Researcher: The target is an AlpA family phage regulatory protein from Acinetobacter: MQYSVQQNDNVESATLPKTGYTSLNDMLPHLPIKRSTVWKWVKDGRFPVPVKIHTLTRWRCVEIHAWLNQYADTGACNGGV

The starting binder is a nanobody, numbered sequentially rather than by an antibody scheme: EVQLVESGGGVVQPGGSLRLSCAASGFSISDYVLYWYRQAAGIERELIASISSSGSTNYVDSVKGRFTISRDNSENTMYLQMNSLRAEDTGLYYCAANRVLSEDDGDVDLYWGQGTLVTVSS

This is the structural model for those sequences.
Amino acid sequence: MQYSVQQNDNVESATLPKTGYTSLNDMLPHLPIKRSTVWKWVKDGRFPVPVKIHTLTRWRCVEIHAWLNQYADTGACNGGV
Amino acid sequence: EVQLVESGGGVVQPGGSLRLSCAASGFSISDYVLYWYRQAAGIERELIASISSSGSTNYVDSVKGRFTISRDNSENTMYLQMNSLRAEDTGLYYCAANRVLSEDDGDVDLYWGQGTLVTVSS
């Protein structure tokens, strides 16, 4: 069975990956909140816990997707700027 | 040297209760946000409850009203009281502790336990 990961046909490069890890910078465009709010919510336990890879802080993409689905279901994205 | 150790898992009947403990050693939990995650078979682990260093609690909807997270900083231990257990609560339960060291540098302290198994079966 061939591994058929396409080099540049993956429209998912414009979306948050479904598996693996992401950085804060890479996930921010997909979040309904600002960087400072991410850290506030991490400190308050309202955001998925990060992981550490050596000195790098990352998040598991599956946890971010799960958080987004829960966030959207609560209607919390109703425009609080 | 630094450890989180879960305990209190076991087999329980639907509608029953179970209390999990997460004991920390090698650091003080006082400044940490504490979490319970669970992982059911075939599903990625999910956050179910958290408690901030100031004691503010958060729960996912599926456990609200049934589970209670608490912390005892003098015992360096966090707890999860699980009531009205259902088959869907079966899984491996992990605790985690996180402290933000630097927002500017994106630096955190993070520790995980190894998990304790909860089985709800009739």

Modeller: Every structure and binding effect we discuss is a computational prediction, not a measurement.

Researcher: If the binder carried S56G, would it lose its grip on the target?

Modeller: No, its predicted grip stays about the same. Ser56 in CDR2 only grazes the target's Asp44, so there seems little to lose when glycine leaves that contact behind. The binder's Leu110 also comes off target Val49. The starting binder remains the parent sequence.

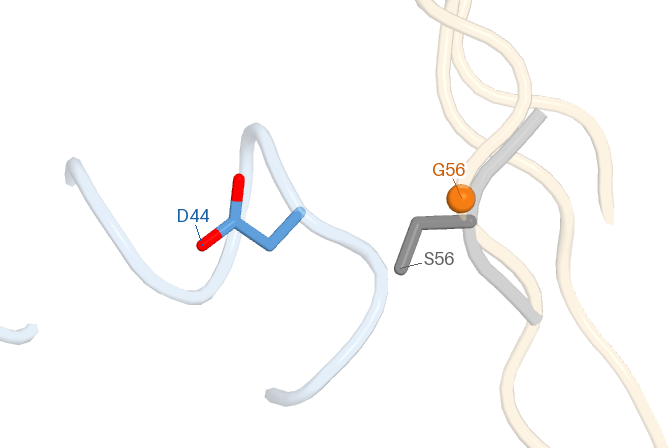
S56G is shown near target Asp44, with the old side chain in gray, the new residue in orange and the target in blue. Dashes in these pictures mark polar contacts in a single prediction; only those that persist from model to model count as bonds in the text.

Researcher: Does N98V+V108A weaken or strengthen the association?

Modeller: It strengthens the predicted association, and this design becomes the parent sequence. Both edits are in CDR3. Asn98 rests against target Val49, while valine reaches Pro50 too, plausibly a better match for that nonpolar patch. Ala108 gives up valine's packing against target Trp39 and Lys52, but keeps the backbone hydrogen bond to Lys52 and adds one to Thr57. Nearby, binder Asp104 and Asp107 gain hydrogen bonds to target Arg35 and Thr57 respectively, while binder Gly106 loses its bond to Thr57. Neither edit can be credited alone.

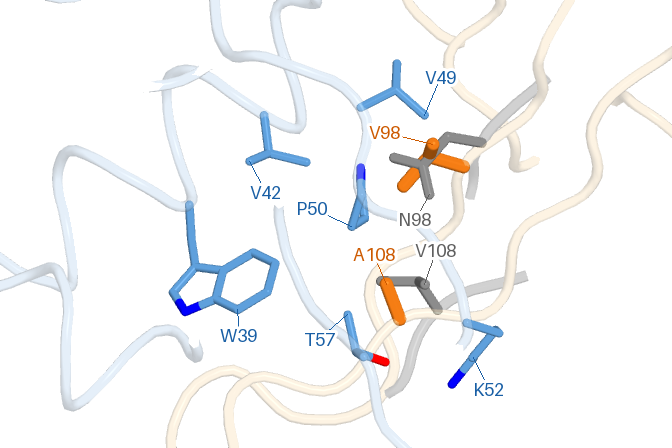
N98V+V108A is shown with target Trp39, Val49, Pro50, Lys52 and Thr57.

Researcher: In which direction does A108K move binding, if at all?

Modeller: Predicted binding goes sharply downward. Ala108 holds its backbone against target Lys52 and Thr57, whereas the lysine variant cannot be placed reliably. A long, charged side chain may not fit where the chains come so close.

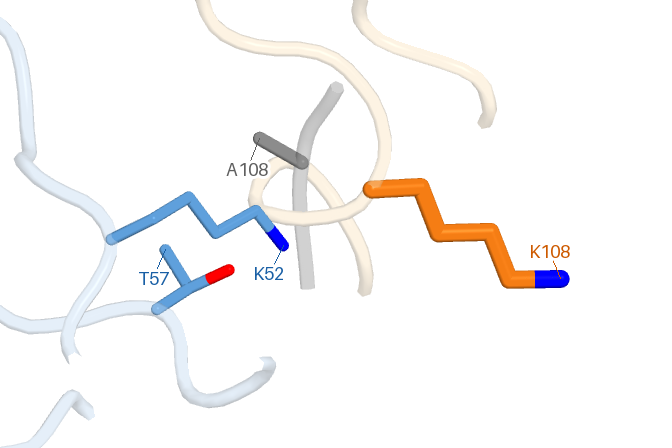
A108K is laid onto the parent's pose beside target Lys52 and Thr57.

Researcher: In the model, does V98D+E103Y tighten or loosen the complex?

Modeller: It loosens the modelled complex greatly, leaving no dependable arrangement. Aspartate puts a charge where Val98 meets the target's nonpolar Val49 and Pro50. Tyrosine replaces CDR3's Glu103, which lies against target Trp39 and forms a salt bridge with Lys43. Either change could be responsible.

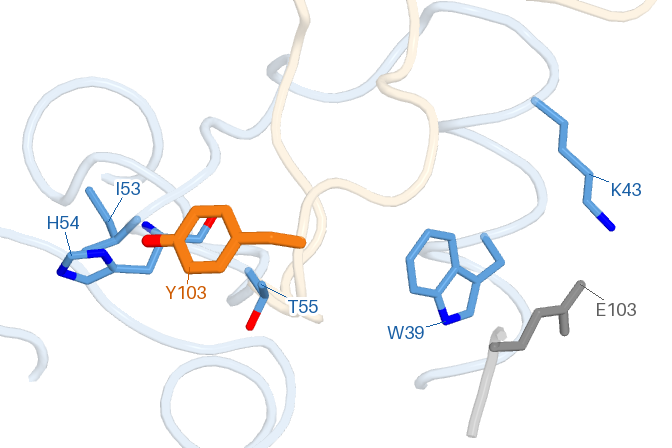
E103Y is laid onto the parent's pose near target Trp39, Lys43 and Thr55.

Researcher: Would A108D cost the binder its grip?

Modeller: Yes, its grip is expected to loosen severely. Alanine's backbone bonds to target Lys52 and Thr57 give way to an uncertain placement. Since both charges fare badly here, the likely problem is crowding or burial of a charge, whatever its sign.

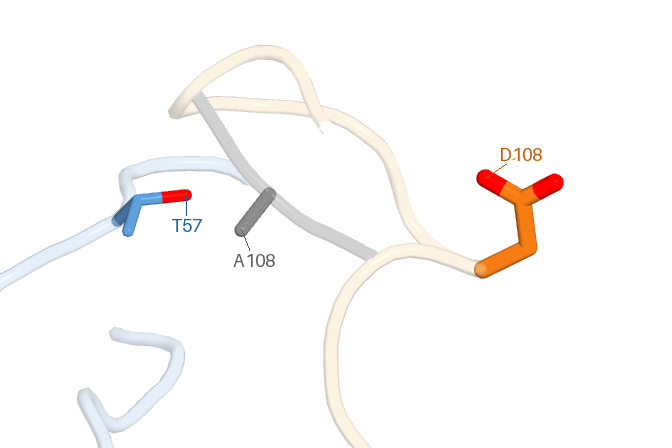
A108D is overlaid on the parent's pose beside target Thr57.

Researcher: Is the association weaker or stronger with V100L+E103D?

Modeller: Much weaker, by prediction. In the parent sequence, CDR3's Val100 and Glu103 both meet Trp39 and Lys43 on a target helix, but this variant finds no convincing fit. The edits preserve chemical character, so size may matter: leucine could crowd the helix, or aspartate could fall short of Lys43.

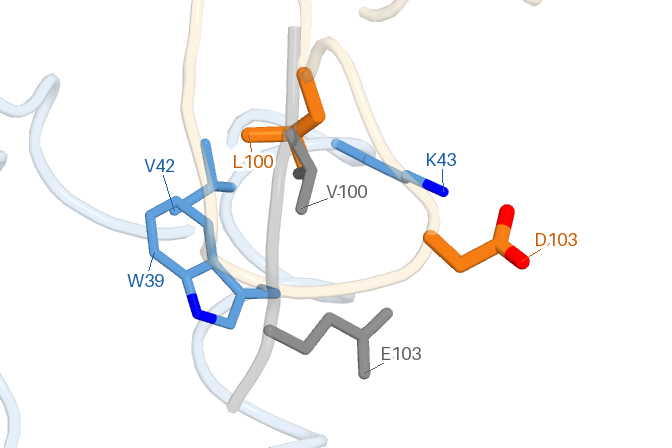
V100L+E103D is shown with target Trp39, Val42 and Lys43.

Researcher: Which way does binding go with E103L alone?

Modeller: Steeply downward in the model, with no trustworthy pose. Leucine could in principle lie against target Trp39, but it cannot replace glutamate's salt bridge to Lys43. This isolated edit suggests that the charge pair matters.

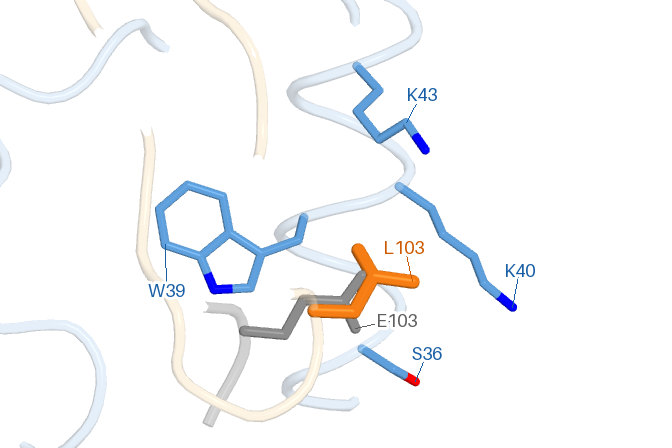
E103L is shown among target Ser36, Trp39, Lys40 and Lys43.

Researcher: Does Y35L+D107L make the complex tighter or looser?

Modeller: The computed complex is far looser, and its geometry is uncertain. Tyr35 in CDR1 hydrogen-bonds to the backbone of target Val42 and touches Gly45 and Val49. Asp107 in CDR3 forms a salt bridge with target Lys52 and a hydrogen bond with Thr57. Leucine side chains can supply none of those polar links, though the two edits' effects cannot be separated.

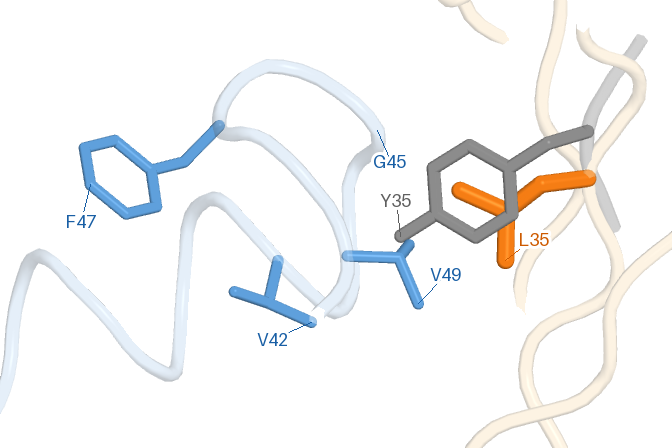
Y35L is shown with target Val42, Gly45, Phe47 and Val49.

Researcher: Would the binder lose grip with S52T?

Modeller: Yes, its predicted grip loosens. Serine and threonine at this CDR2 position both sit against target Asp44, so the local contact does not explain it. Farther away, binder Glu103 and Ala108 lose backbone hydrogen bonds to target Arg35 and Thr57 respectively.

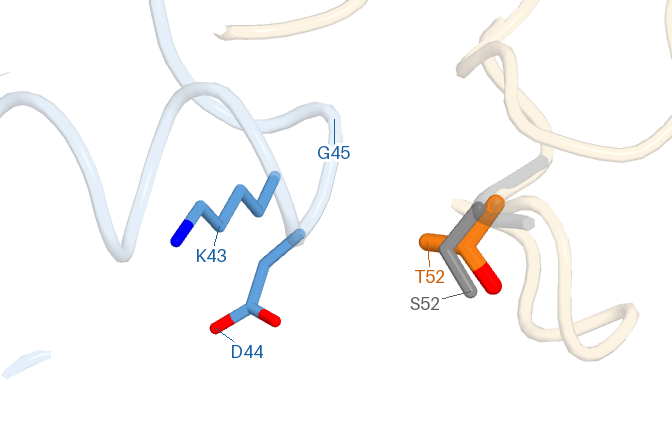
S52T is shown beside target Lys43, Asp44 and Gly45.

Researcher: Does V33Y+L110S weaken or strengthen the association?

Modeller: It strengthens the modelled association, and both edits join the parent sequence. Tyr33 in CDR1 leans on target Lys43, as valine does. In CDR3, Leu110 lies along target Pro50, Val51 and Lys52; serine keeps only the Pro50 contact but hydrogen-bonds to its backbone. Binder Leu47 and Ala108 gain packing against target Gly45 and Trp39 respectively, while binder Ser50 and Ser52 lose their contacts. Satisfying a target backbone group may help, but so may tyrosine's broader surface.

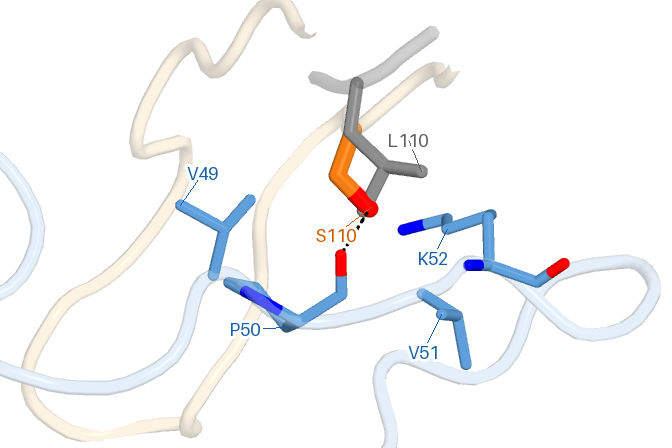
L110S is shown with target Val49, Pro50, Val51 and Lys52.

Researcher: For Y33T+D107G, what is the direction of any change?

Modeller: Downward: predicted binding deteriorates. Thr33 still touches target Lys43 and adds a hydrogen bond to its backbone. Gly107, however, only brushes the target, giving up aspartate's links to Lys52 and Thr57, and binder Asp104 loses its bond to target Arg35. Those losses may outweigh the gains.

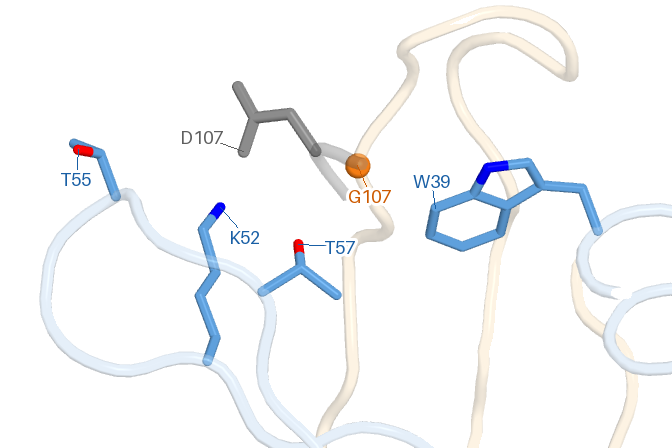
D107G is shown with target Trp39, Lys52, Thr55 and Thr57.

Researcher: Does E103Y+D107Y tighten or loosen the complex?

Modeller: It loosens the modelled complex a great deal. Tyr103 stays against target Trp39, but offers Lys43 a hydrogen bond in place of a salt bridge. Tyr107 skims the surface without pairing with target Lys52, and binder Ala108 loses its backbone bond to that lysine. Neutral polar groups appear to be poor substitutes for this pair of acids.

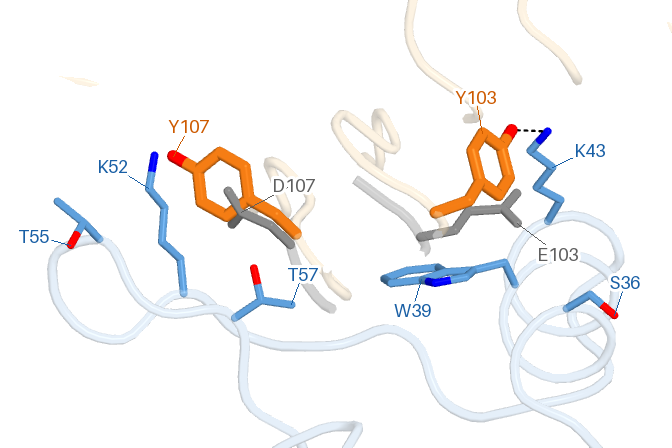
E103Y+D107Y is shown with target Trp39, Lys43, Lys52 and Thr57.

Researcher: If V98I+S110M were made, would the grip slacken?

Modeller: Yes, it is predicted to slacken. Ile98 touches target Pro50 where valine touches Val49. Met110 spreads across target Val49 through Lys52 and reaches Thr57, but lacks serine's hydrogen bond to the Pro50 backbone. The wider contact apparently does not compensate.

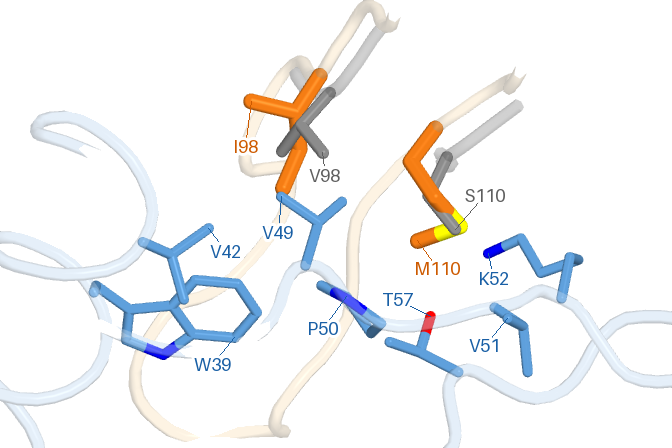
V98I+S110M is shown with target Val49, Pro50, Val51, Lys52 and Thr57.

Researcher: Does G106F give a weaker or stronger association?

Modeller: A far weaker one, as computed. Gly106 in CDR3 passes lightly by target Leu24, Arg35, Trp39 and Thr57, and with phenylalanine the binder has no clear placement. The ring may lack room, or the loop may need glycine's backbone flexibility.

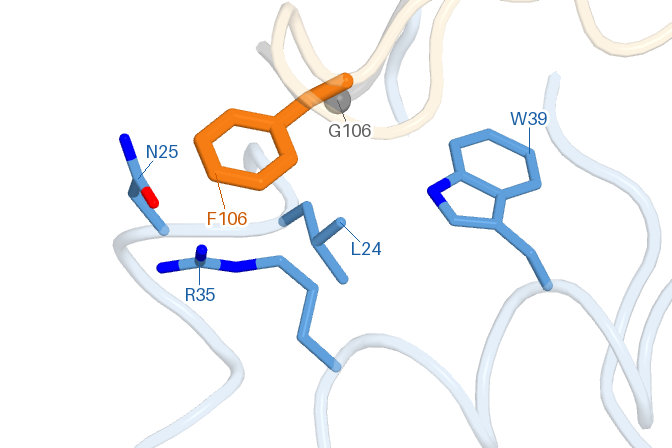
G106F is shown near target Leu24, Asn25, Arg35 and Trp39.

Researcher: Does S28T move binding upward or downward?

Modeller: There is no appreciable predicted change. Neither serine nor threonine makes lasting contact with the target from this CDR1 position, and the parent sequence keeps serine.

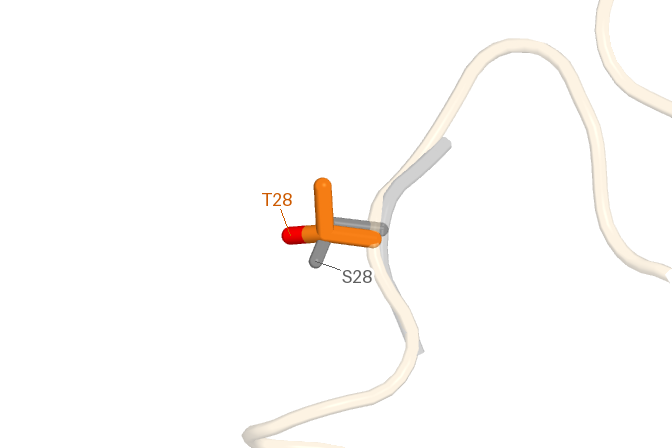
S28T is shown with no target residue close enough to draw.

Researcher: Does V98I by itself tighten or loosen the complex?

Modeller: Neither; the modelled complex is about as tight, so Val98 stays. Isoleucine extends the contact from target Val49 to Val42 and Pro50 without evident benefit. This points to methionine, alone or in combination, as the trouble in V98I+S110M.

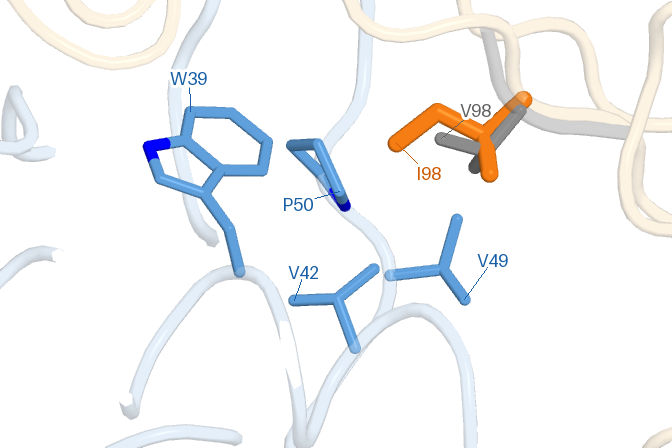
V98I is shown with target Trp39, Val42, Val49 and Pro50.

Researcher: Would a Y35R+V100L binder lose its grip?

Modeller: Yes, its expected grip is far looser, and no reliable pose emerges. Arginine brings a charge to where Tyr35 fits against target Val42, Gly45 and Val49, while leucine enlarges the side chain facing target Trp39 and Lys43. Tyr35 and Val100 have each been changed only alongside another edit, so the blame remains unresolved.

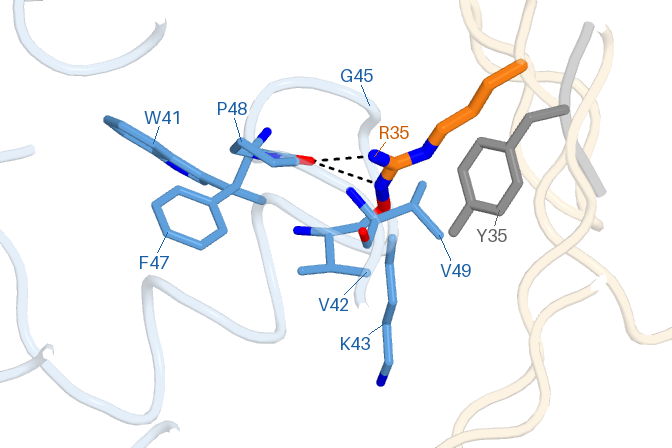
Y35R is shown with target Val42, Lys43, Gly45 and Val49.

Researcher: Which direction does binding take with A96I?

Modeller: Strongly upward in the prediction, making this design the parent sequence. Ala96, at the base of CDR3, has no steady contact, and isoleucine only just reaches target Val49. The binder's framework Arg45 gains packing against target Arg60 and Glu63, while its Ser110 loses packing against target Pro50. These small shifts hardly explain so large a gain. Isoleucine may fill space within the binder and steady its binding face.

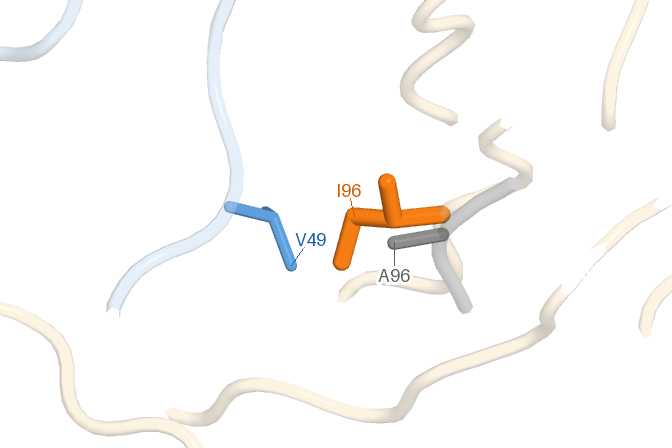
A96I is shown beside target Val49.

Researcher: Is the complex weakened or strengthened by I96Y+E103I?

Modeller: Predicted binding falls steeply, and the binder's position becomes uncertain. Isoleucine at 103 cannot form the salt bridge to target Lys43, which could suffice, judging by E103L. Tyrosine may also be too bulky where Ile96 approaches target Val49, but this design cannot show that.

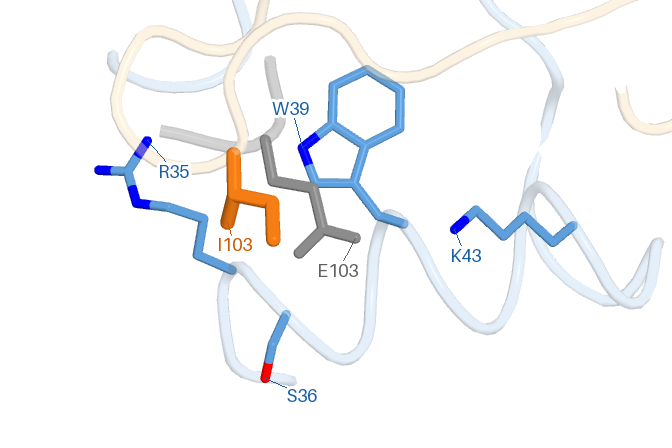
E103I is shown with target Arg35, Ser36, Trp39 and Lys43.

Researcher: Which design comes out best overall?

Modeller: The one carrying V33Y+A96I+N98V+V108A+L110S, which is predicted to bind far better than the start, with a confidently modelled interface: EVQLVESGGGVVQPGGSLRLSCAASGFSISDYYLYWYRQAAGIERELIASISSSGSTNYVDSVKGRFTISRDNSENTMYLQMNSLRAEDTGLYYCIAVRVLSEDDGDADSYWGQGTLVTVSS

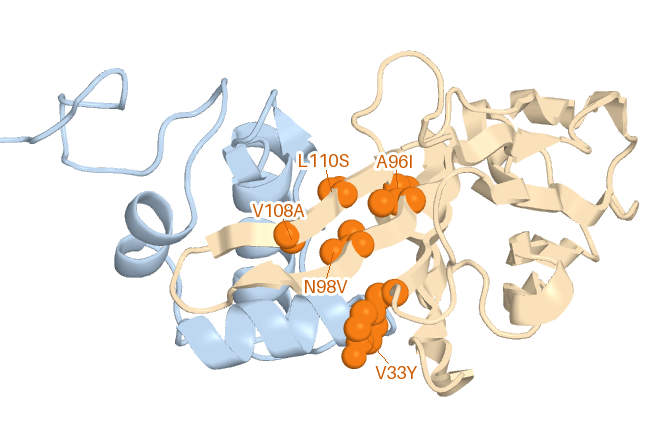
The whole final complex is shown with the target in pale blue, the binder in pale orange and the side chains that differ from the start as orange spheres.

Researcher: What does this target want from a binder?

Modeller: The predictions favor acids facing its lysines: binder Glu103 at target Lys43 and binder Asp107 at target Lys52. The case for Glu103 is firmer, since Asp107 changes only in paired edits.

They also favor nonpolar and aromatic side chains around target Trp39, Val42 and Val49. The binder supplies Val100 against Trp39, and Tyr35, Tyr37 and Trp112 around Val49, with the tyrosines also hydrogen-bonding to the target's backbone. At the edge of this patch, isoleucine at binder position 96 gives the clearest gain from a single edit, and valine or isoleucine serves at 98. Framework Glu44 and Arg45 pair with target Arg60 and Glu63, although no edit probes them.

Where CDR3 runs close to the target, the predictions favor small residues: glycine at 106, alanine at 108 and probably a hydrogen-bonding serine at 110. They argue against a charge at 108, a bulky ring at 106, threonine at binder position 52, and trading salt bridges or hydrogen bonds to the target's backbone for extra nonpolar surface.